# Minibinder edits against a Verrucomicrobiaceae lipocalin

The binder covered a largely hydrophobic surface, formed by a protruding aromatic loop, neighbouring strand and loop residues, and a short helix. The target was an apolipoprotein D and lipocalin family protein from Verrucomicrobiaceae, possibly a single domain of it.

Target sequence: MKHPPLRTVSHVDLQRYMGDWYVFANIPYSLEKDKVGTLDRYALRPDGKLDNIFLFRRKTLDAPLEQWKGTAWIHNTETNAEWRVQFIWPFRVPYLIIDLDKDYQWSVVGYPNRKLAWVLSRKPALDDATYQEILQRLKEQGYDPAKLQKVPQNIH

Starting 85-residue binder: PKKMIEFLDGLLELAIKRAGDEEKGRKEVKEFVKSFEKVILSEENEPKIKEMIKIMLDLDEENDDTFELMDKVLNIYYDVKEKLQ

Predicted complex (target, then binder):
């Protein structure tokens, strides 16, 4: 069953968006369910592509830090809010920035069929009032907010 | 080794079609094989390797849930990799 297109933000300043984003909450896919302290690091390349380093620890926050490298492309250069991300060839998955803080302190990434979402934050924490507002806007775009789970993060 | 050659031919055709360029497509397959070499050589895991490669070869980007298929492939990859340690 098709969903209407997710609405992205109207514009993303890519330079401001680069750097580290902790995964504060998500609707996890199976491999992400055993990962904690998760973080995505983005860097803009001279050729216009992006490096995406996914950093994580397995099961506990005191586990060794691991990383996995991916590549992203800007699919819609008018908004910069729709990417394609590849961690393993040949799978290029959509990455839709559907909500973004005016000061770039948090971001919400969606997936077209509403089975996946990520709430990203510059810090390993996010205040509850802001998180509840994010959940309401996700619900307005067809998500079930009860499916989002907070990811254990090192707040110290 | 003979079954792996047949799989590689299919993967190469896919890569060239997606890249629109033979040299770029060959590079993508080479990088894929390099990443999966230890997993691919495991005879005990041959059925899982066949499943993984079939998912890749049958990918229909227009009709399939690409993320779901990627997740399946990654689960197979890590399951086999852990068993090889």
């Amino acid at each position: 069953m098709k969903h209407p297109p997710l609405r992205t933000v109207s514009h993303v300043d890519l330079q401001r968006y680069m750097g580290d984003w902790y995964v504060f909450a998500n609707i996890p896919y199976s491999l992400e369910k055993d990962k904690v302290g998760t973080l995505d690091r983005y860097a803009l390349r001279p050729d216009g592509k992006l490096d995406n380093i996914f950093l994580f620890r397995r099961k506990t926050l005191d586990a060794p830090l691991e990383q996995w490298k991916g590549t992203a492309w800007i699919h819609n250069t008018e908004t910069n809010a729709e990417w394609r991300v590849q961690f393993i060839w040949p799978f290029r998955v959509p990455y839709l920035i559907i909500d973004l803080d005016k000061d770039y302190q948090w971001s919400v990434v969606g997936y077209p069929n509403r089975k996946l979402a990520w709430v990203l934050s510059r810090k390993p924490a996010l205040d509850d009032a802001t998180y509840q507002e994010i959940l309401q806007r996700l619900k307005e775009q067809g998500y079930d907010p009860a499916k989002l789970q907070k990811v254990p993060q090192n707040i110290h | 080794p003979k079954k792996m050659i047949e799989f590689l031919d299919g993967l190469l055709e896919l890569a060239i079609k997606r890249a629109g360029d033979e040299e770029k497509g060959r590079k993508e397959v080479k990088e894929f094989v390099k990443s999966f070499e230890k997993v691919i050589l495991s005879e005990e895991n041959e059925p899982k390797i066949k499943e993984m490669i079939k998912i890749m070869l049958d990918l229909d980007e227009e009709n399939d849930d690409t993320f779901e298929l990627m997740d399946k492939v990654l689960n197979i990859y890590y399951d086999v990799k852990e068993k090889l340690q």

All structures and outcomes here were model predictions, not experimental results. Each round edited the template, the best binder up to that point, and was compared with it.

## Round 1: M56N and L69V

The M56N and L69V substitutions sharply reduced predicted affinity. Met56, in helix 3, had rested on target Pro90 and Phe91, while Leu69, in helix 4, grazed Phe91. The variant could not be placed reliably. Polar asparagine may have suited this greasy patch poorly, but neither edit was tested alone.

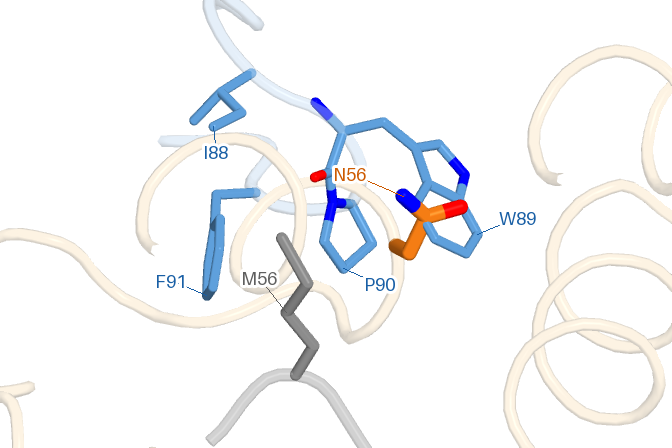
M56N laid onto the earlier pose near target Pro90 and Phe91, with the old side chain gray, the new one orange and target residues blue. Dashes in these pictures mark polar contacts in a single prediction; the discussion ignores those that don't recur across predictions.

## Round 2: D65F

Modelled binding of the D65F variant was severely impaired. The binder's loop residue Asp65 had hydrogen-bonded to target Tyr111 and Asn113. A phenyl ring cannot make those bonds, which may explain why no dependable pose emerged.

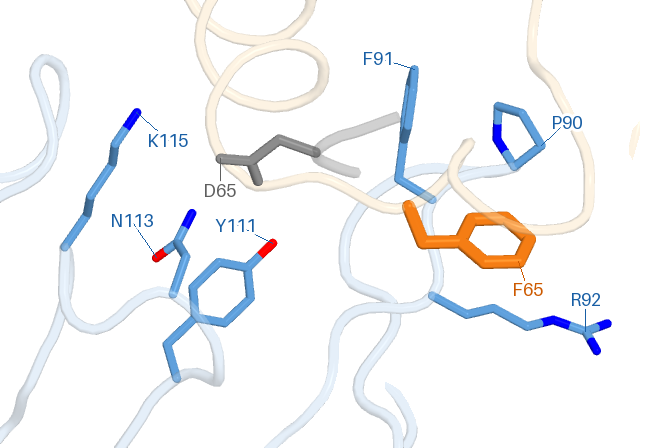
D65F laid onto the earlier pose near target Tyr111, Asn113 and Lys115.

## Round 3: T66N

The binder with T66N was predicted to outbind the template, and replaced it. Thr66, in the same loop, had leaned on target Phe91 and Val93, whereas asparagine only brushed them and Tyr111. The benefit may have been indirect: binder Asp65 gained a salt bridge to target Lys115, and binder Val29 reached target Trp89.

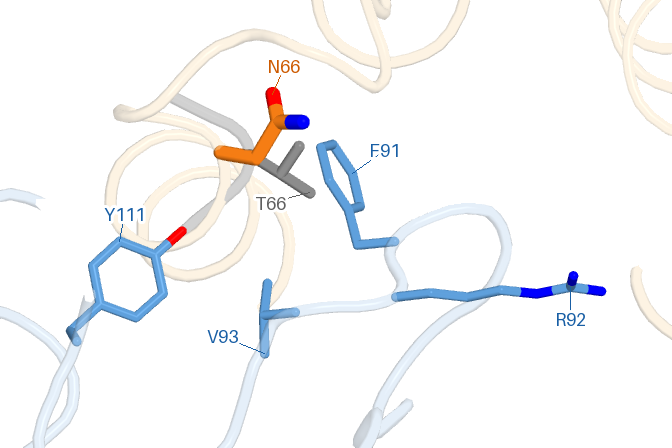
T66N with target Phe91, Arg92, Val93 and Tyr111.

## Round 4: L14D and L69E

With L14D and L69E, the predicted grip loosened. Helix 1 lost the contact between its Leu14 and target Pro90, while binder Glu69 still lay against target Phe91. The pose shifted, and new salt bridges elsewhere apparently did not compensate for putting charges beside nonpolar rings.

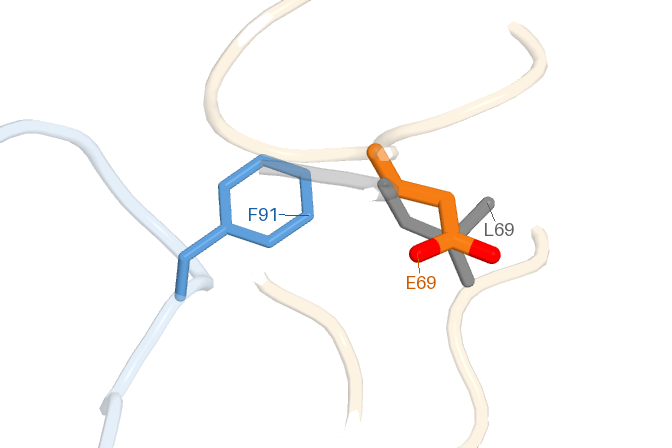
L69E with target Phe91.

## Round 5: M56W and D65Q

The M56W and D65Q substitutions greatly lowered predicted affinity. Binder Met56 had touched target Trp89 and Pro90, and binder Asp65 had paired with target Lys115. The variant's position was uncertain. Tryptophan's bulk, the lost charge, or both could have been responsible.

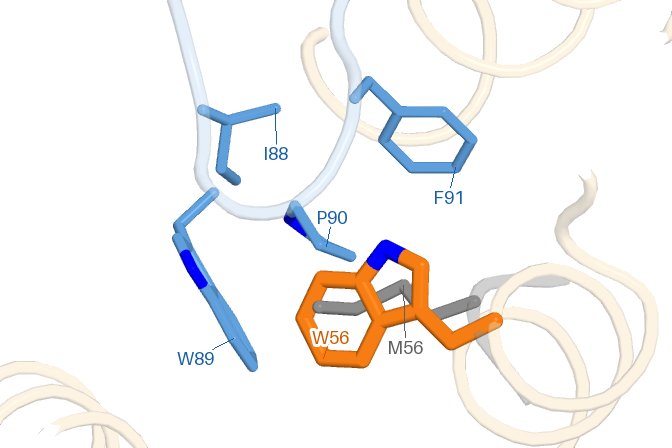
M56W laid onto the earlier pose near target Trp89, Pro90 and Phe91.

## Round 6: M56L and D79N

Predicted binding improved with M56L and D79N, and both were carried forward. Leu56 settled against target Phe91 instead of Trp89 and Pro90, while position 79, in helix 4, stayed off the interface. The pose shifted: binder Ala15 formed a backbone hydrogen bond with target Trp89, and binder Ala19 met target Gln86 and Phe87. Leucine's moderate hydrophobic bulk plausibly helped, though its effect was not isolated.

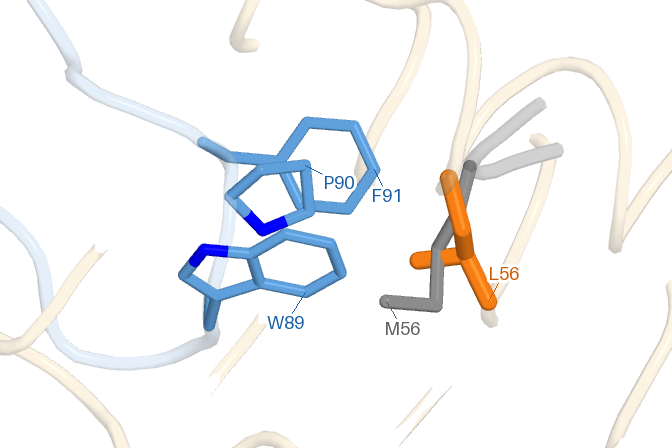
M56L with target Trp89, Pro90 and Phe91.

## Round 7: R18M, L59V, E61Y and D71E

The binder with R18M, L59V, E61Y and D71E far outperformed the template in predicted binding, and took its place. In helix 1, Met18 lay against target Trp89, which arginine had only skimmed. Loop residue Val59 kept leucine's contacts with target Pro90 and Phe91, and Glu71 in helix 4 preserved the hydrogen bond to target Ser30.

Binder Tyr61 gave up glutamate's salt bridge to target Arg92, but binder Glu22 took it over, and binder Asp64 engaged target Arg84. Methionine's flexible, nonpolar chain suits an indole ring, yet no single edit could be credited.

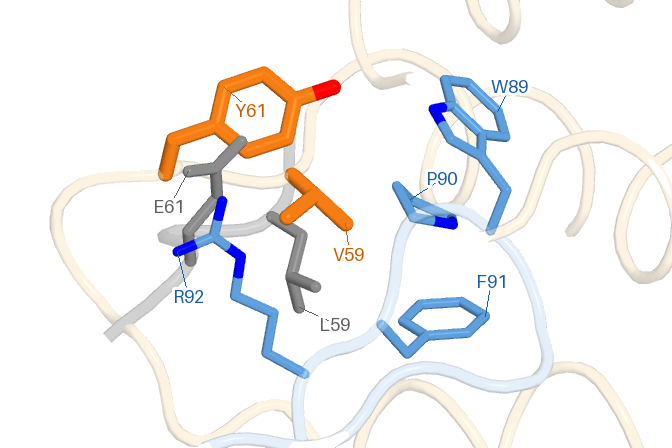
L59V and E61Y with target Trp89, Pro90, Phe91 and Arg92.

## Round 8: E71F

The modelled grip of the E71F variant loosened greatly. Binder Phe71 traded the hydrogen bond with target Ser30 for contacts with Tyr29, Phe54 and Trp68. The pose moved and binder Ala15 lost its backbone bond to target Trp89, suggesting that the ring found new partners at the expense of the existing fit.

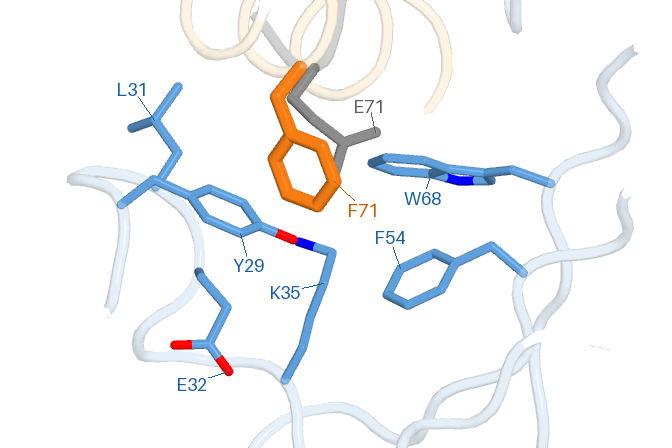
E71F with target Tyr29, Phe54 and Trp68, the old binder laid onto the new pose.

## Round 9: D21L

The D21L substitution reduced predicted affinity. Both residues, in the loop after helix 1, made only glancing contact with target Gln86 and Trp89, so local contacts did not explain the result. Farther away, binder Asp64 lost contacts with target Arg84.

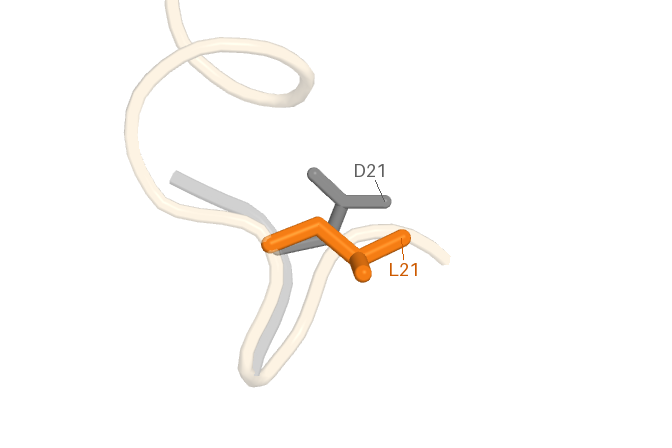
D21L, with no target residue close enough to draw.

## Round 10: E22H, E68R, E71K and L74I

Computed binding was badly impaired by E22H, E68R, E71K and L74I. In helix 2, His22 engaged target Trp89 but lost the salt bridge to Arg92. In helix 4, Arg68 and Lys71 no longer reached target Lys115 and Ser30, and Ile74 kept target Leu31 but lost Ile88. Removing acids opposite basic target residues probably contributed.

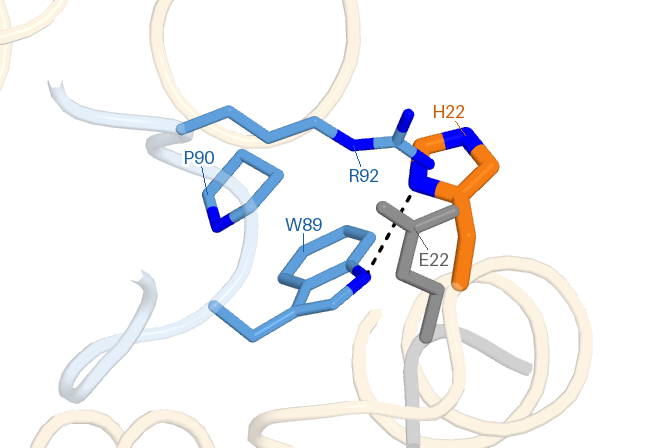
E22H with target Trp89, Pro90 and Arg92.

## Round 11: E22D and K30R

The binder with E22D and K30R fell short of the template in predicted binding. Asp22 kept the salt bridge to target Arg92 and added hydrogen bonds to Gln86 and Trp89, while position 30 in helix 2 remained without a stable partner. These contacts did not explain the decline, though binder Asp64 lost its pairing with target Arg84.

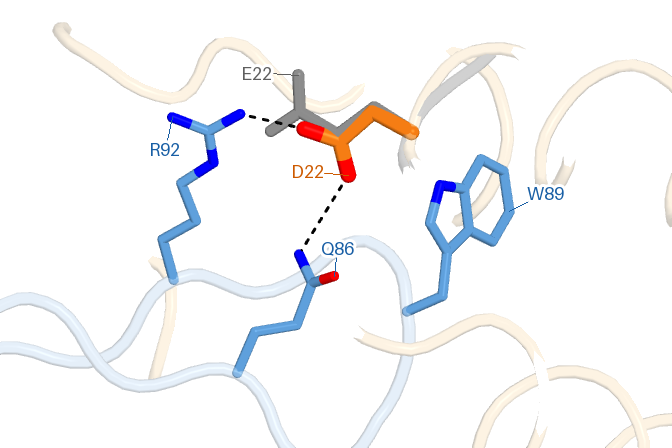
E22D with target Gln86, Trp89 and Arg92.

## Round 12: D64N

The predicted grip slackened with D64N. The binder's loop residue Asp64 had hydrogen-bonded to target His75 and held Arg84 through a salt bridge and a backbone bond. Asparagine kept none of this, and binder Glu68 also lost target Lys115. Since the two side chains are similar in shape, the charge probably mattered.

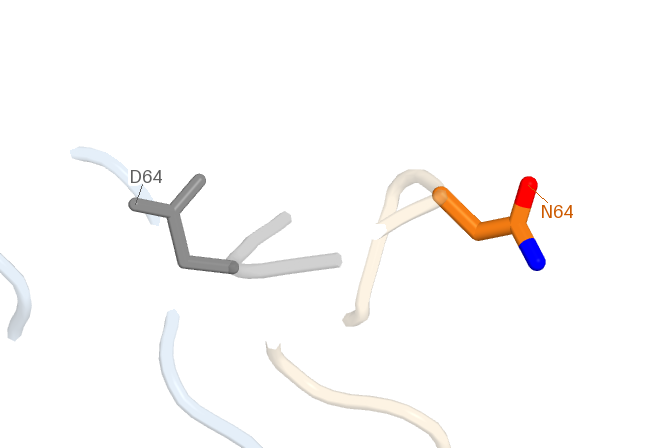
D64N, the old binder laid onto the new pose, with no target residue close enough to draw.

## Round 13: A15I, G25D, Y61V and Y78R

Together, A15I, G25D, Y61V and Y78R lowered predicted affinity. Binder Ile15 kept its backbone bond and added contacts with target Ile88 and Trp89, Asp25 in helix 2 met Trp89, and binder Val61 stayed peripheral. Arg78 in helix 4 only brushed target Leu31, on which tyrosine had rested. Binder Ala19 and Gly20 lost target Gln86, perhaps because larger neighbours displaced their loop.

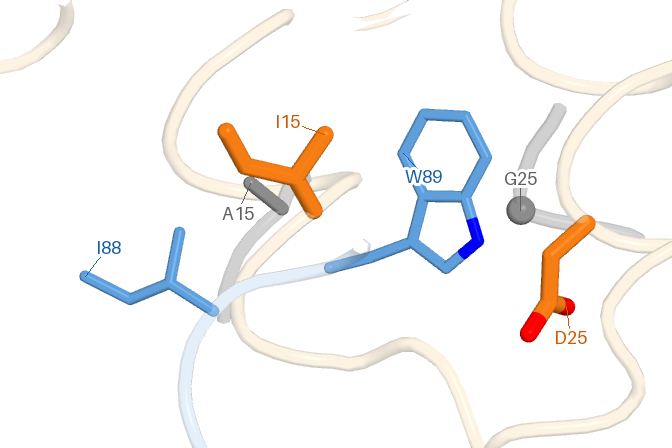
A15I and G25D with target Ile88 and Trp89.

## Round 14: L74A

Modelled binding of the L74A variant was much weaker. Binder Leu74 had spanned target Leu31 and Ile88, but alanine reached only Leu31, and binder Met70 lost Ile88 too. Isoleucine had also missed Ile88 in round 10, suggesting that leucine's shape mattered as well as its size.

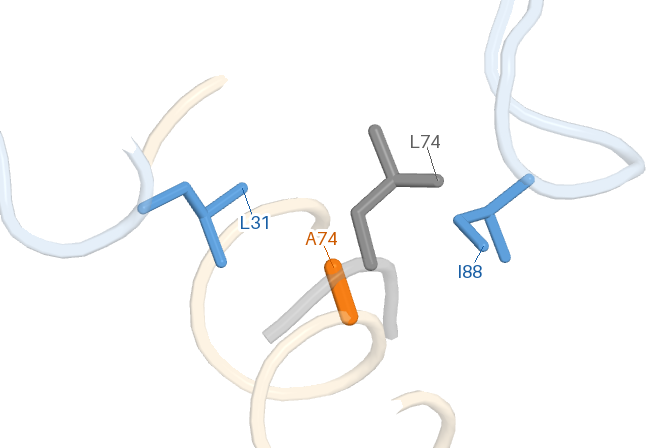
L74A with target Leu31 and Ile88, the old binder laid onto the new pose.

## Round 15: A19L

The binder with A19L was predicted to trail the template by a wide margin. Loop residue Ala19 had nestled against target Gln86 and Phe87, and leucine additionally touched Gly70, Ile88 and Trp89. However, binder Met70 and Leu74 lost target Ile88, and binder Glu22 lost its backbone bond to Trp89. The larger side chain probably acted as a wedge.

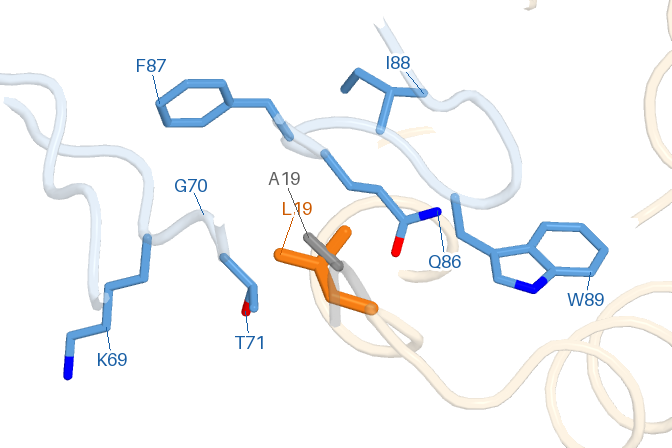
A19L with target Gly70, Gln86, Phe87, Ile88 and Trp89.

## Round 16: D21V and E68I

The computed grip loosened with D21V and E68I. Binder Val21 stayed as marginal as aspartate, while uncharged Ile68 could not keep the salt bridge to target Lys115. Binder Asp64 again lost contacts with target Arg84. Since D21L alone had also fared worse, either edit could have contributed.

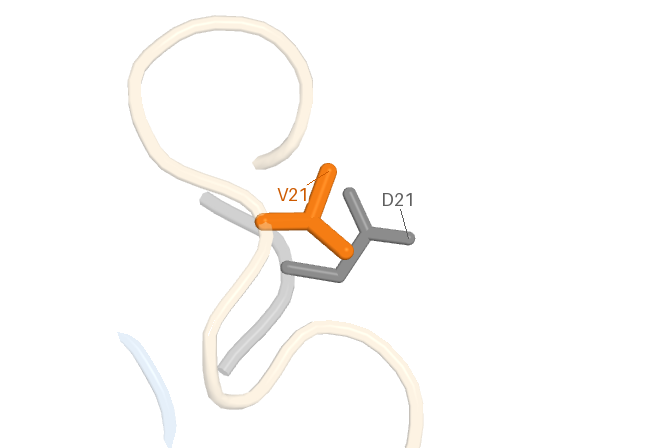
D21V, with no target residue close enough to draw.

## The resulting design

The round 7 binder was best overall, carrying R18M, M56L, L59V, E61Y, T66N, D71E and D79N. Its interface was confidently modelled, and its predicted binding far exceeded that of the starting design.

Final sequence: PKKMIEFLDGLLELAIKMAGDEEKGRKEVKEFVKSFEKVILSEENEPKIKEMIKILLDVDYENDDNFELMEKVLNIYYNVKEKLQ

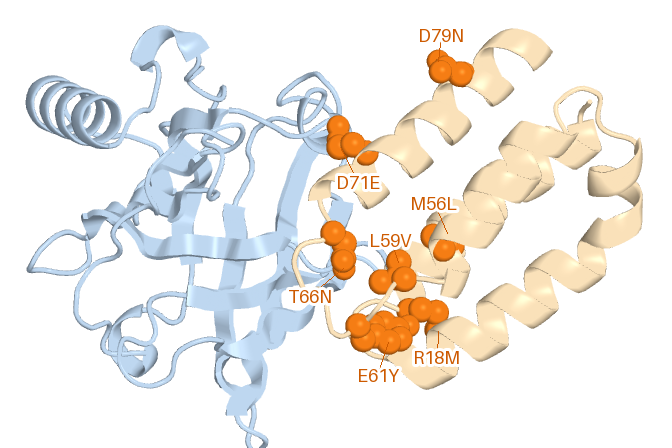
The final complex, with the target pale blue, the binder pale orange and side chains that differ from the start as orange spheres.

## What the target wanted

The predictions favored hydrophobic side chains around the target's loop from Ile88 to Val93. Binder Met18 and Val29 met Trp89, while binder Ile55, Leu56, Val59, Leu69, Met70 and Val73 surrounded Phe91. Binder Phe67 covered target Tyr29, Val93 and Tyr111, and leucine at 74 bridged target Leu31 and Ile88. Binder position 19 was better small, in a stretch where Ala15, Gly20 and Glu22 bonded to the target through their backbones.

Around this core, the predictions favored acidic binder residues: Glu22 for target Arg92, Asp64 for Arg84, Asp65 for Tyr111, Glu68 for Lys115 and Glu71 for Ser30. Asparagine was preferred to threonine at binder position 66, and finally bonded to the backbone of target Arg92. The models argued against removing those acids or binder Asp21, shrinking Leu74, and adding bulk that gained local contacts while disturbing the wider fit.